Q: The target is the gag protein of Colletotrichum truncatum, possibly just one domain: MERPKRPEIYDHPKTGKAEVLNEDADYETRAQALEELSAANLALYKERRSEYMERSKTHEAFLKGIRVLEDWVRDTVSTSLLKSCCTADRALDRWVYALKERVGITTRERRTAASEAYKRALQIPERKRLATKKELEE

The starting minibinder is: MDEEEAMSEKFKELLLELLYVFPELVDQGQIDPSSAEELEKLFEKFAEDFNSSLESLAELFEKR

Structure prediction before any mutation:
Amino acid sequence: MERPKRPEIYDHPKTGKAEVLNEDADYETRAQALEELSAANLALYKERRSEYMERSKTHEAFLKGIRVLEDWVRDTVSTSLLKSCCTADRALDRWVYALKERVGITTRERRTAASEAYKRALQIPERKRLATKKELEE
Amino acid sequence: MDEEEAMSEKFKELLLELLYVFPELVDQGQIDPSSAEELEKLFEKFAEDFNSSLESLAELFEKR
Repeated sequence: MERPKRPEIYDHPKTGKAEVLNEDADYETRAQALEELSAANLALYKERRSEYMERSKTHEAFLKGIRVLEDWVRDTVSTSLLKSCCTADRALDRWVYALKERVGITTRERRTAASEAYKRALQIPERKRLATKKELEE
Repeated sequence: MDEEEAMSEKFKELLLELLYVFPELVDQGQIDPSSAEELEKLFEKFAEDFNSSLESLAELFEKR
């Protein structure tokens, strides 16, 4: 999963037109502060920075989720399986694949239960809001 | 949005596979049974937080 790239926009010293920078852009042609941008480029920069901030929040939420699952696996799975299936040089998806191979066939009932647990969790925002309101009322 | 949707699908896939194999790991004595409830709570919190972030992003793009 690629990390969102921070937008940089500057007035080009030779053309006077807006350019969006990536990490490889020539630093000497960059505006060094927002006050150096034309009004049009400042508006464009603000729009693109808002997009970057929202995409960055989503990306960080994903990475946090992966990290929490990894920590949970490390804290709960036996040391023997951790050494064979969940090595530090592997990402979580390879850990899951190795664990699946190790356990072999699971029953249809467990597949159904897992699918239902997942569907229930997707409804949590609405149900948690309602449950929280009820709990406060006691 | 296509990239964020791909992240969502990958996350769902990983979580479902863990929920799929986890009971067998408990039956084999590889995971303490008391930890089983913890995984479901982690899954619920994550689905909540991640879906909320995706909804905020989708609202941003709809204003355009």

A: Every structure and binding outcome here is a computed prediction, not a measurement.

Q: The first step is Phe46→Gln in the binder's second helix, where the ring rests against target Gly65. What happens?

A: The replacement is predicted to be beneficial, and the variant becomes the parent sequence. Glutamine keeps Gly65 and adds target Val68, perhaps because a flexible chain follows this helical surface better.

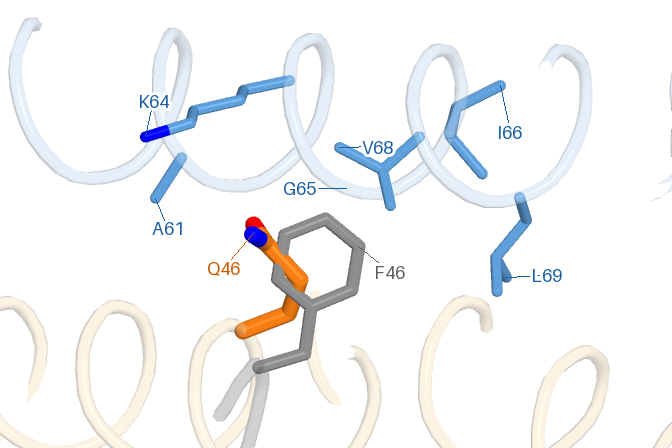
Phe46→Gln beside target Gly65 and Val68, with the old side chain gray, the new one orange and the target blue. The close-ups each come from a single predicted structure, whose polar contacts are dashed; the text goes by what most predictions agree on, which may be fewer bonds.

Q: What about Phe22→Met + Ser35→Lys? These positions, one per helix, touch target Trp72 and Thr76 respectively.

A: The pair is computed to be favorable and is kept. Both contacts survive, and Lys35 adds a backbone-mediated hydrogen bond with Trp72. Either replacement could be responsible.

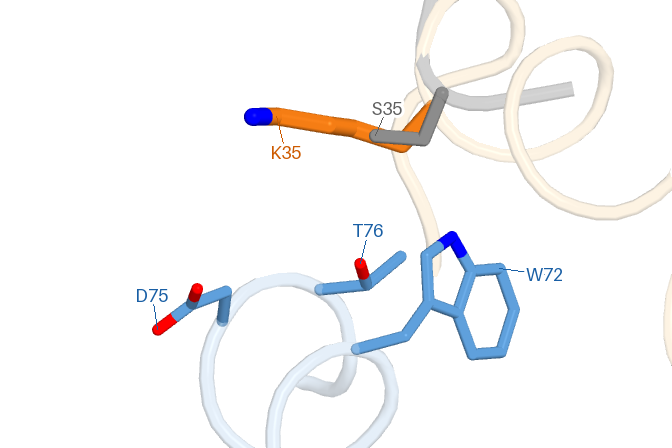
Ser35→Lys near target Trp72 and Thr76.

Q: Next is Glu4→Asn + Met7→Leu + Leu42→Ile. Glu4 forms a salt bridge with target Arg55, Met7 meets target Met1, Thr58, His59 and Phe62, and Leu42 meets target Val68 and Trp72.

A: This is predicted to be strongly deleterious, so the parent sequence stands. Asn4 loses Arg55 and Leu7 loses Thr58. Ile42 keeps its partners, but binder Gln46 loses Val68, so isoleucine's branching may disturb the local packing.

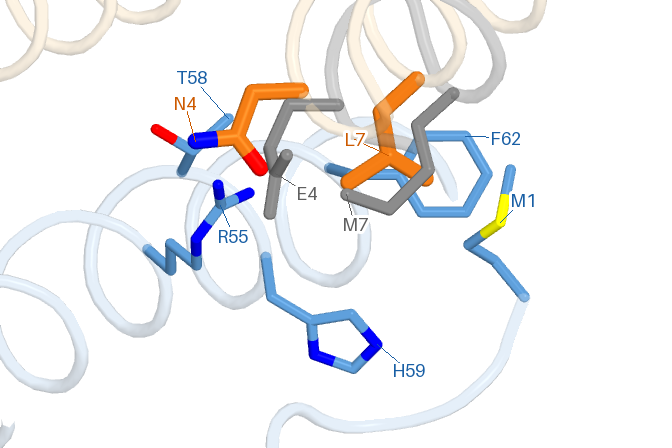
Met7→Leu and Glu4→Asn near target Arg55, Thr58 and Phe62.

Q: And Leu25→Asn + Lys35→Tyr + Leu39→Phe? The old residues contact target Val103, Trp72 with Thr76, and Trp72, respectively.

A: The set is computed to be highly unfavorable and is dropped. No reliable binding arrangement emerges. Lost hydrophobic contact at Val103 or crowding around Trp72 could explain it.

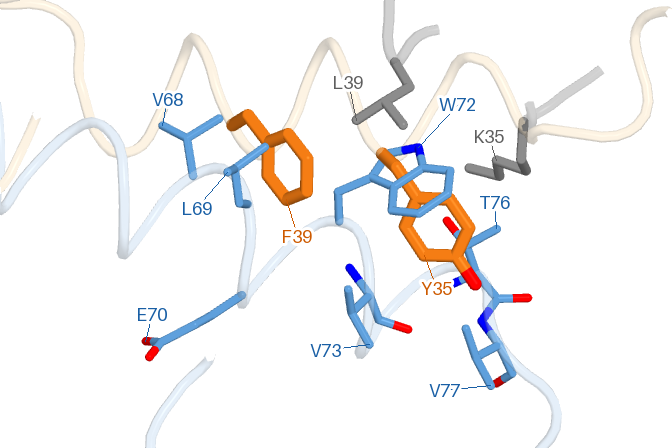
Lys35→Tyr and Leu39→Phe, overlaid on the earlier pose, near target Trp72 and Thr76.

Q: How does Glu9→Ala + Lys10→Arg + Tyr20→Leu + Leu25→Arg fare in the first helix? Glu9 has no stable partner, Lys10 pairs with target Asp93, Tyr20 lies against target Thr106 and Arg111, and Leu25 against Val103.

A: It is rejected, being predicted to be severely deleterious. The docking is uncertain, leaving no contacts to interpret, though Leu25 has again become polar.

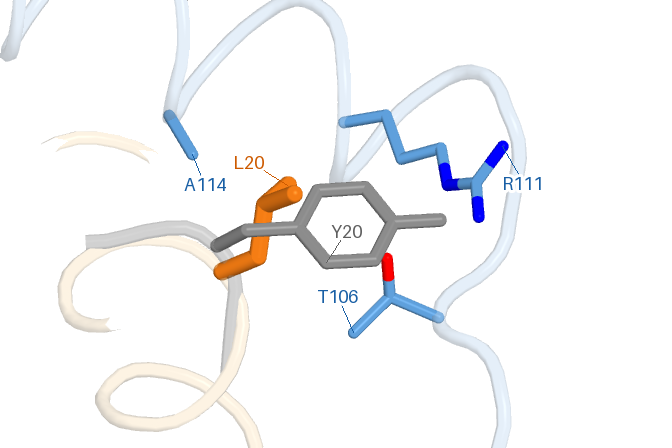
Tyr20→Leu near target Thr106, Arg111 and Ala114.

Q: Consider Phe11→Leu + Val21→Thr + Asp27→Lys + Phe50→Met. On the target, Phe11 touches Phe62, Gly65 and Leu69; Val21 touches Lys100 and Val103; Asp27 pairs with Arg110; and Phe50 touches Thr58 and Phe62.

A: Together they are predicted to be beneficial, giving a new parent sequence. The binder shifts: Leu11 trades Leu69 for target Ile66, Met50 trades Thr58 for target Ala61, and Thr21 trades Val103 for target Ile105. The Arg110 salt bridge disappears. Slimmer side chains may fit better around Phe62, but no replacement is isolated.

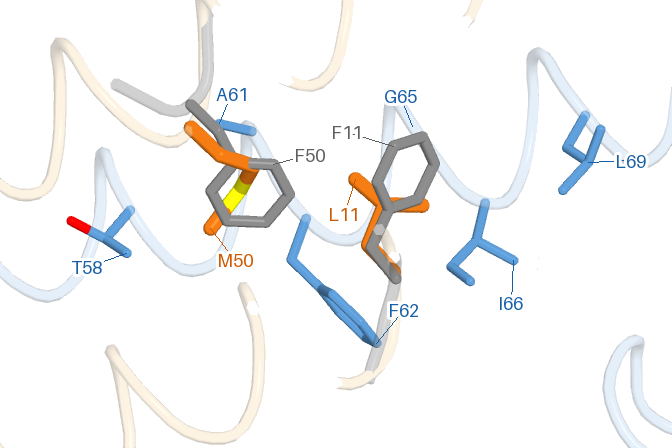
Phe11→Leu and Phe50→Met around target Ala61, Phe62 and Ile66.

Q: Does Phe43→Tyr matter, at a second-helix position with no consistent target contact?

A: It is predicted to be neutral, and Phe43 stays. Tyrosine finds no lasting partner either, so its hydroxyl probably adds little.

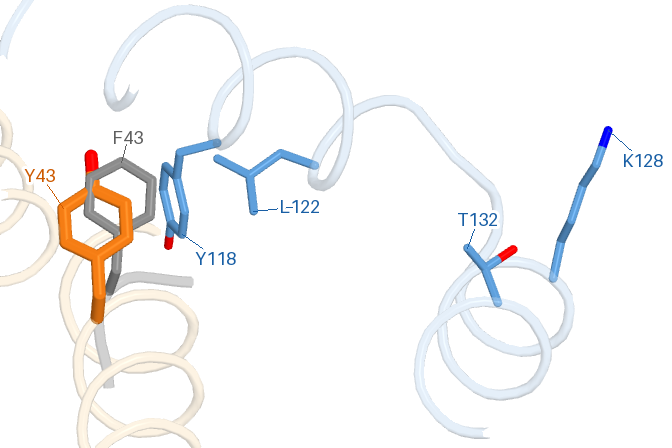
Phe43→Tyr with target Tyr118 and Leu122.

Q: What of Glu24→Phe + Leu57→Trp? Glu24 touches target Val103, and Leu57 touches target Glu54 and Arg55.

A: Computed to be very unfavorable, the pair is discarded. Phe24 gains target Ile105 and Ala113, but the binder moves, Trp57 disengages and binder Glu4 loses Arg55. Tryptophan may be too bulky there.

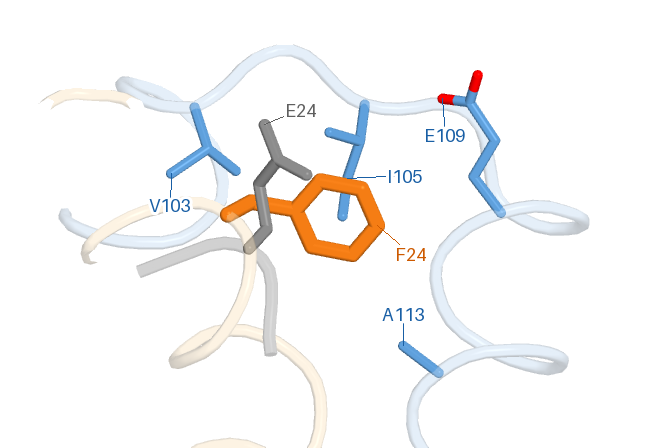
Glu24→Phe near target Val103, Ile105 and Ala113.

Q: Then comes Met7→Trp + Leu25→Asp + Ser56→Asn. Met7 sits by target His59 and Phe62, Leu25 covers Val103, and Ser56 grazes target Glu54.

A: These are predicted to be strongly deleterious and are not kept. No dependable pose is found. Every polar replacement of Leu25 has gone this way, although always alongside other changes.

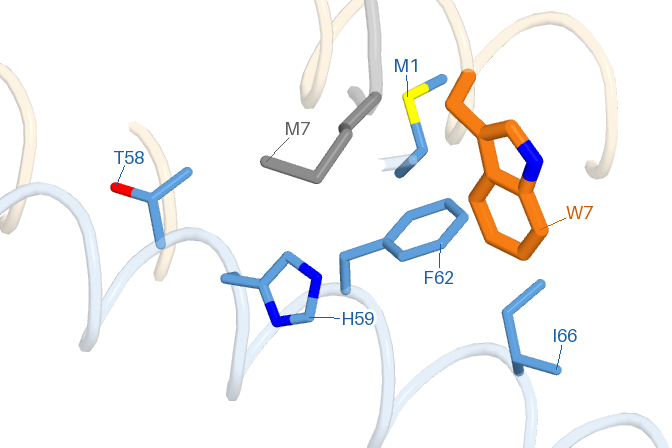
Met7→Trp, overlaid on the earlier pose, near target His59 and Phe62.

Q: And the binder's Met1→Asp + Pro23→Asn + Gln46→Asp? Met1 brushes target Arg55, Pro23 meets target Ala114 and Tyr118, and Gln46 meets Gly65 and Val68.

A: The outcome is computed to be highly unfavorable, leaving the parent sequence unchanged. The binder repositions, and none of the new residues holds a contact. Short, charged aspartate plausibly suits Val68 poorly.

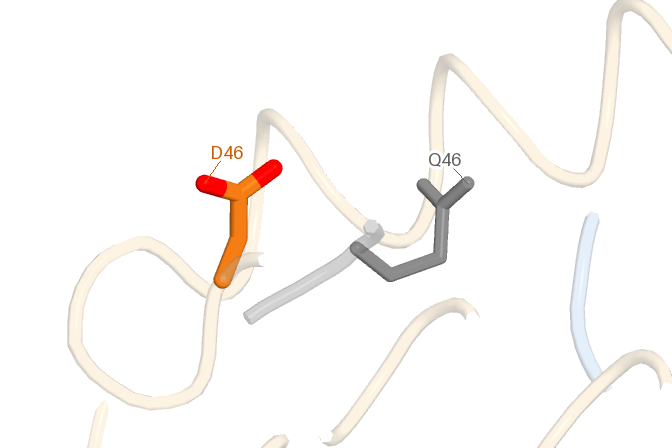
Gln46→Asp, with the old binder overlaid on the new pose and no target residue near enough to draw.

Q: What about the binder's Met1→Asn + Leu11→Met? Met1 skims Arg55, while Leu11 contacts target Phe62, Gly65 and Ile66.

A: This step is predicted to be deleterious and is set aside. Asn1 still only skims Arg55, and Met11 loses Ile66 as the pose changes. Leucine's shape may fill that site better.

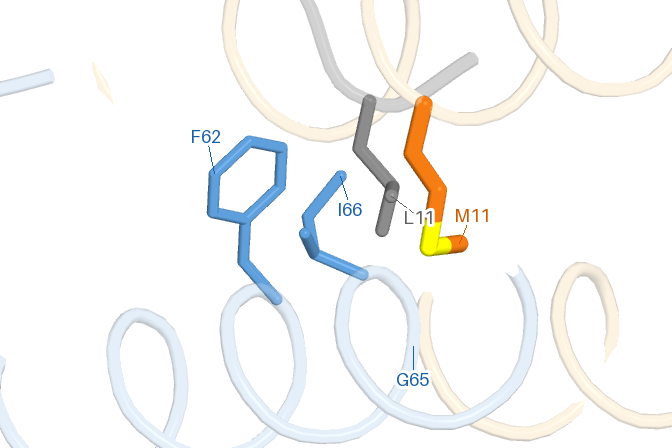
Leu11→Met beside target Phe62, Gly65 and Ile66.

Q: In the second helix, how does Pro33→Ile + Leu39→Arg + Glu40→His do? Leu39 lies against Trp72, while Pro33 and Glu40 only graze the target around Leu122 and Pro125.

A: It is computed to be strongly unfavorable and is dropped. Ile33 and His40 find no partners. Arg39 retains Trp72 and bridges to target Asp75, but the binder shifts and Glu4 loses Arg55. A new salt bridge apparently need not improve the overall fit.

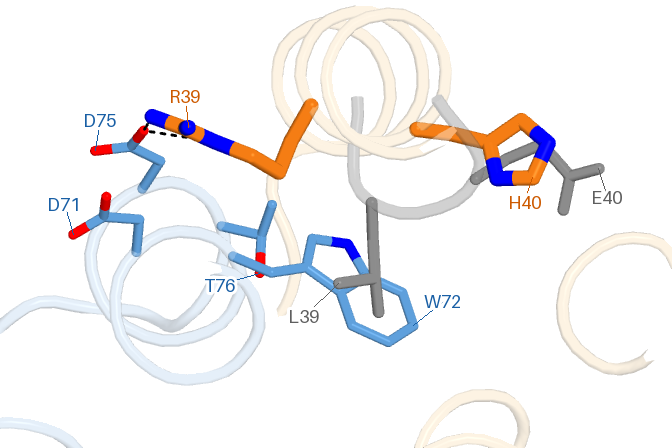
Leu39→Arg and Glu40→His near target Trp72 and Asp75, with the old binder overlaid on the new pose.

Q: Now take Glu4→Asn + Met7→Leu + Leu15→Met in the first helix. Glu4 pairs with Arg55, Met7 contacts the patch around Phe62, and Leu15 touches target Leu69.

A: This combination is predicted to be beneficial and becomes the parent sequence. In a shifted pose, Asn4 hydrogen-bonds to target Thr58 and to Arg55, including its backbone, while binder Asp2 takes over the salt bridge. Leu7 and Met15 keep their predecessors' partners. The first two replacements fared badly alongside Leu42→Ile in an earlier parent sequence, so context seems to matter.

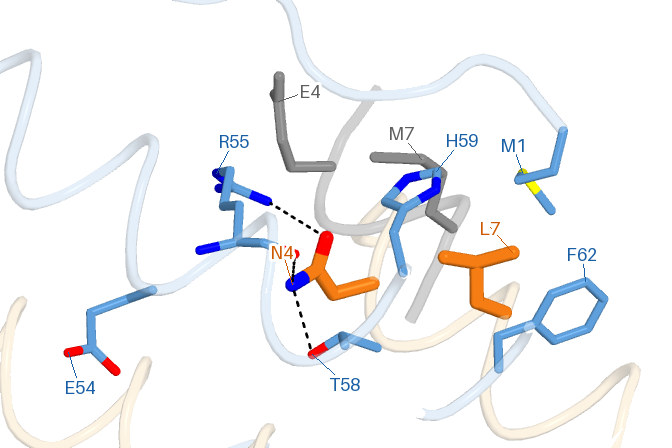
Met7→Leu and Glu4→Asn near target Arg55, Thr58 and His59.

Q: What follows from Asn4→Glu + Gln28→Leu + Glu38→Phe + Leu54→Trp? Asn4 bonds to Arg55 and Thr58, Gln28 touches Val103, Glu38 touches Trp72, and Leu54 brushes Thr58.

A: Predicted to be severely deleterious, the set is rejected. Leu28 keeps Val103 and Trp54 reaches Gly65, but Glu4 lacks the hydrogen bonds and Phe38 leaves Trp72. Earlier parent sequences tolerated Glu4, so the new rings may be what displaces the binder.

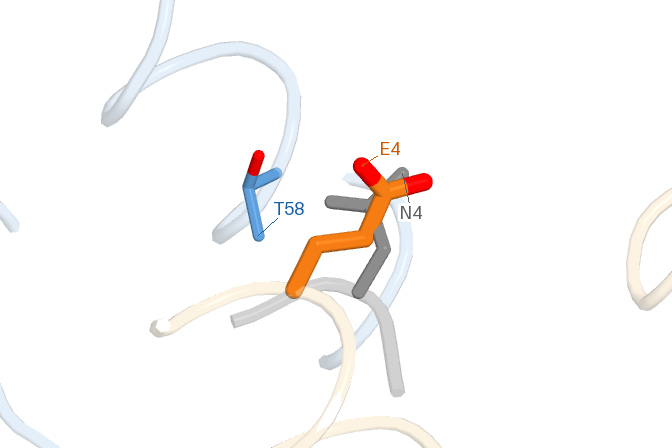
Asn4→Glu near target Thr58, with the old binder overlaid on the new pose.

Q: And Leu7→Ala + Pro23→Glu + Gln30→Thr + Gln46→Met? Leu7 sits in the Phe62 patch, Pro23 now lacks a steady partner, the loop's Gln30 hydrogen-bonds to target Ser78, and Gln46 touches Gly65 and Val68.

A: They are computed to be unfavorable and are not adopted. Ala7 loses Thr58 and His59, Glu23 stays unpaired, Thr30 detaches, and Met46 trades Val68 for Leu69. The shorter side chains at 7 and 30 probably lack reach.

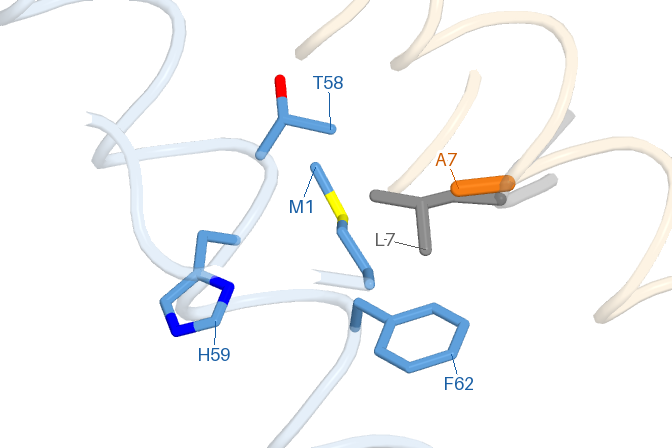
Leu7→Ala near target Thr58, His59 and Phe62.

Q: How about Leu39→His + Leu57→Phe + Glu62→Leu in the second helix? Leu39 contacts Trp72, Leu57 contacts Arg55, and Glu62 has no regular partner.

A: The step is predicted to be strongly deleterious, so the parent sequence remains. His39 hydrogen-bonds to Trp72, but Phe57 and Leu62 make no stable contact, and Asn4 loses its bonds to Arg55. A ring at 57 may again unseat that end.

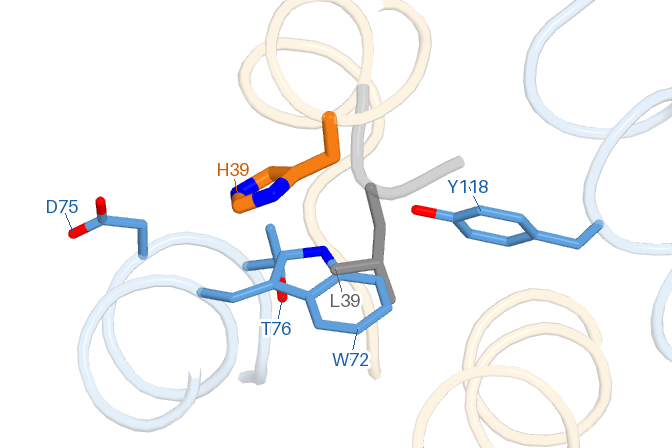
Leu39→His near target Trp72 and Thr76, with the old binder overlaid on the new pose.

Q: Which design is best overall?

A: The one carrying Glu4→Asn + Met7→Leu + Leu15→Met on top of the earlier accepted replacements, predicted to bind far better than the start: MDENEALSEKLKELMLELLYTMPELVKQGQIDPSKAEELEKLFEKQAEDMNSSLESLAELFEKR

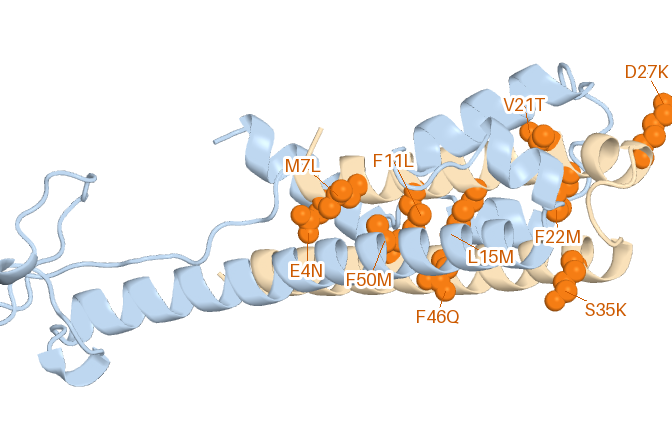
The final complex, with the target pale blue, the binder pale orange and side chains that differ from the start as orange spheres.

Q: What does this target want from a binder?

A: The predictions favor aliphatic side chains along its helices: binder Leu7, Leu11 and Met50 around target Phe62; Met15 and Leu18 at Leu69; Met22, Leu39 and Leu42 at Trp72; and Leu25 at Val103. They also favor glutamine at 46 against Gly65 and Val68, and polar anchors: Asp2 and Asn4 at Arg55, Glu17 at Lys100, and Gln30 at Ser78.

They argue against polar residues at 25, aromatic rings at 57, replacing Leu39, and shortening 7 or 30. Those cautions come from combined replacements, so each is an inference.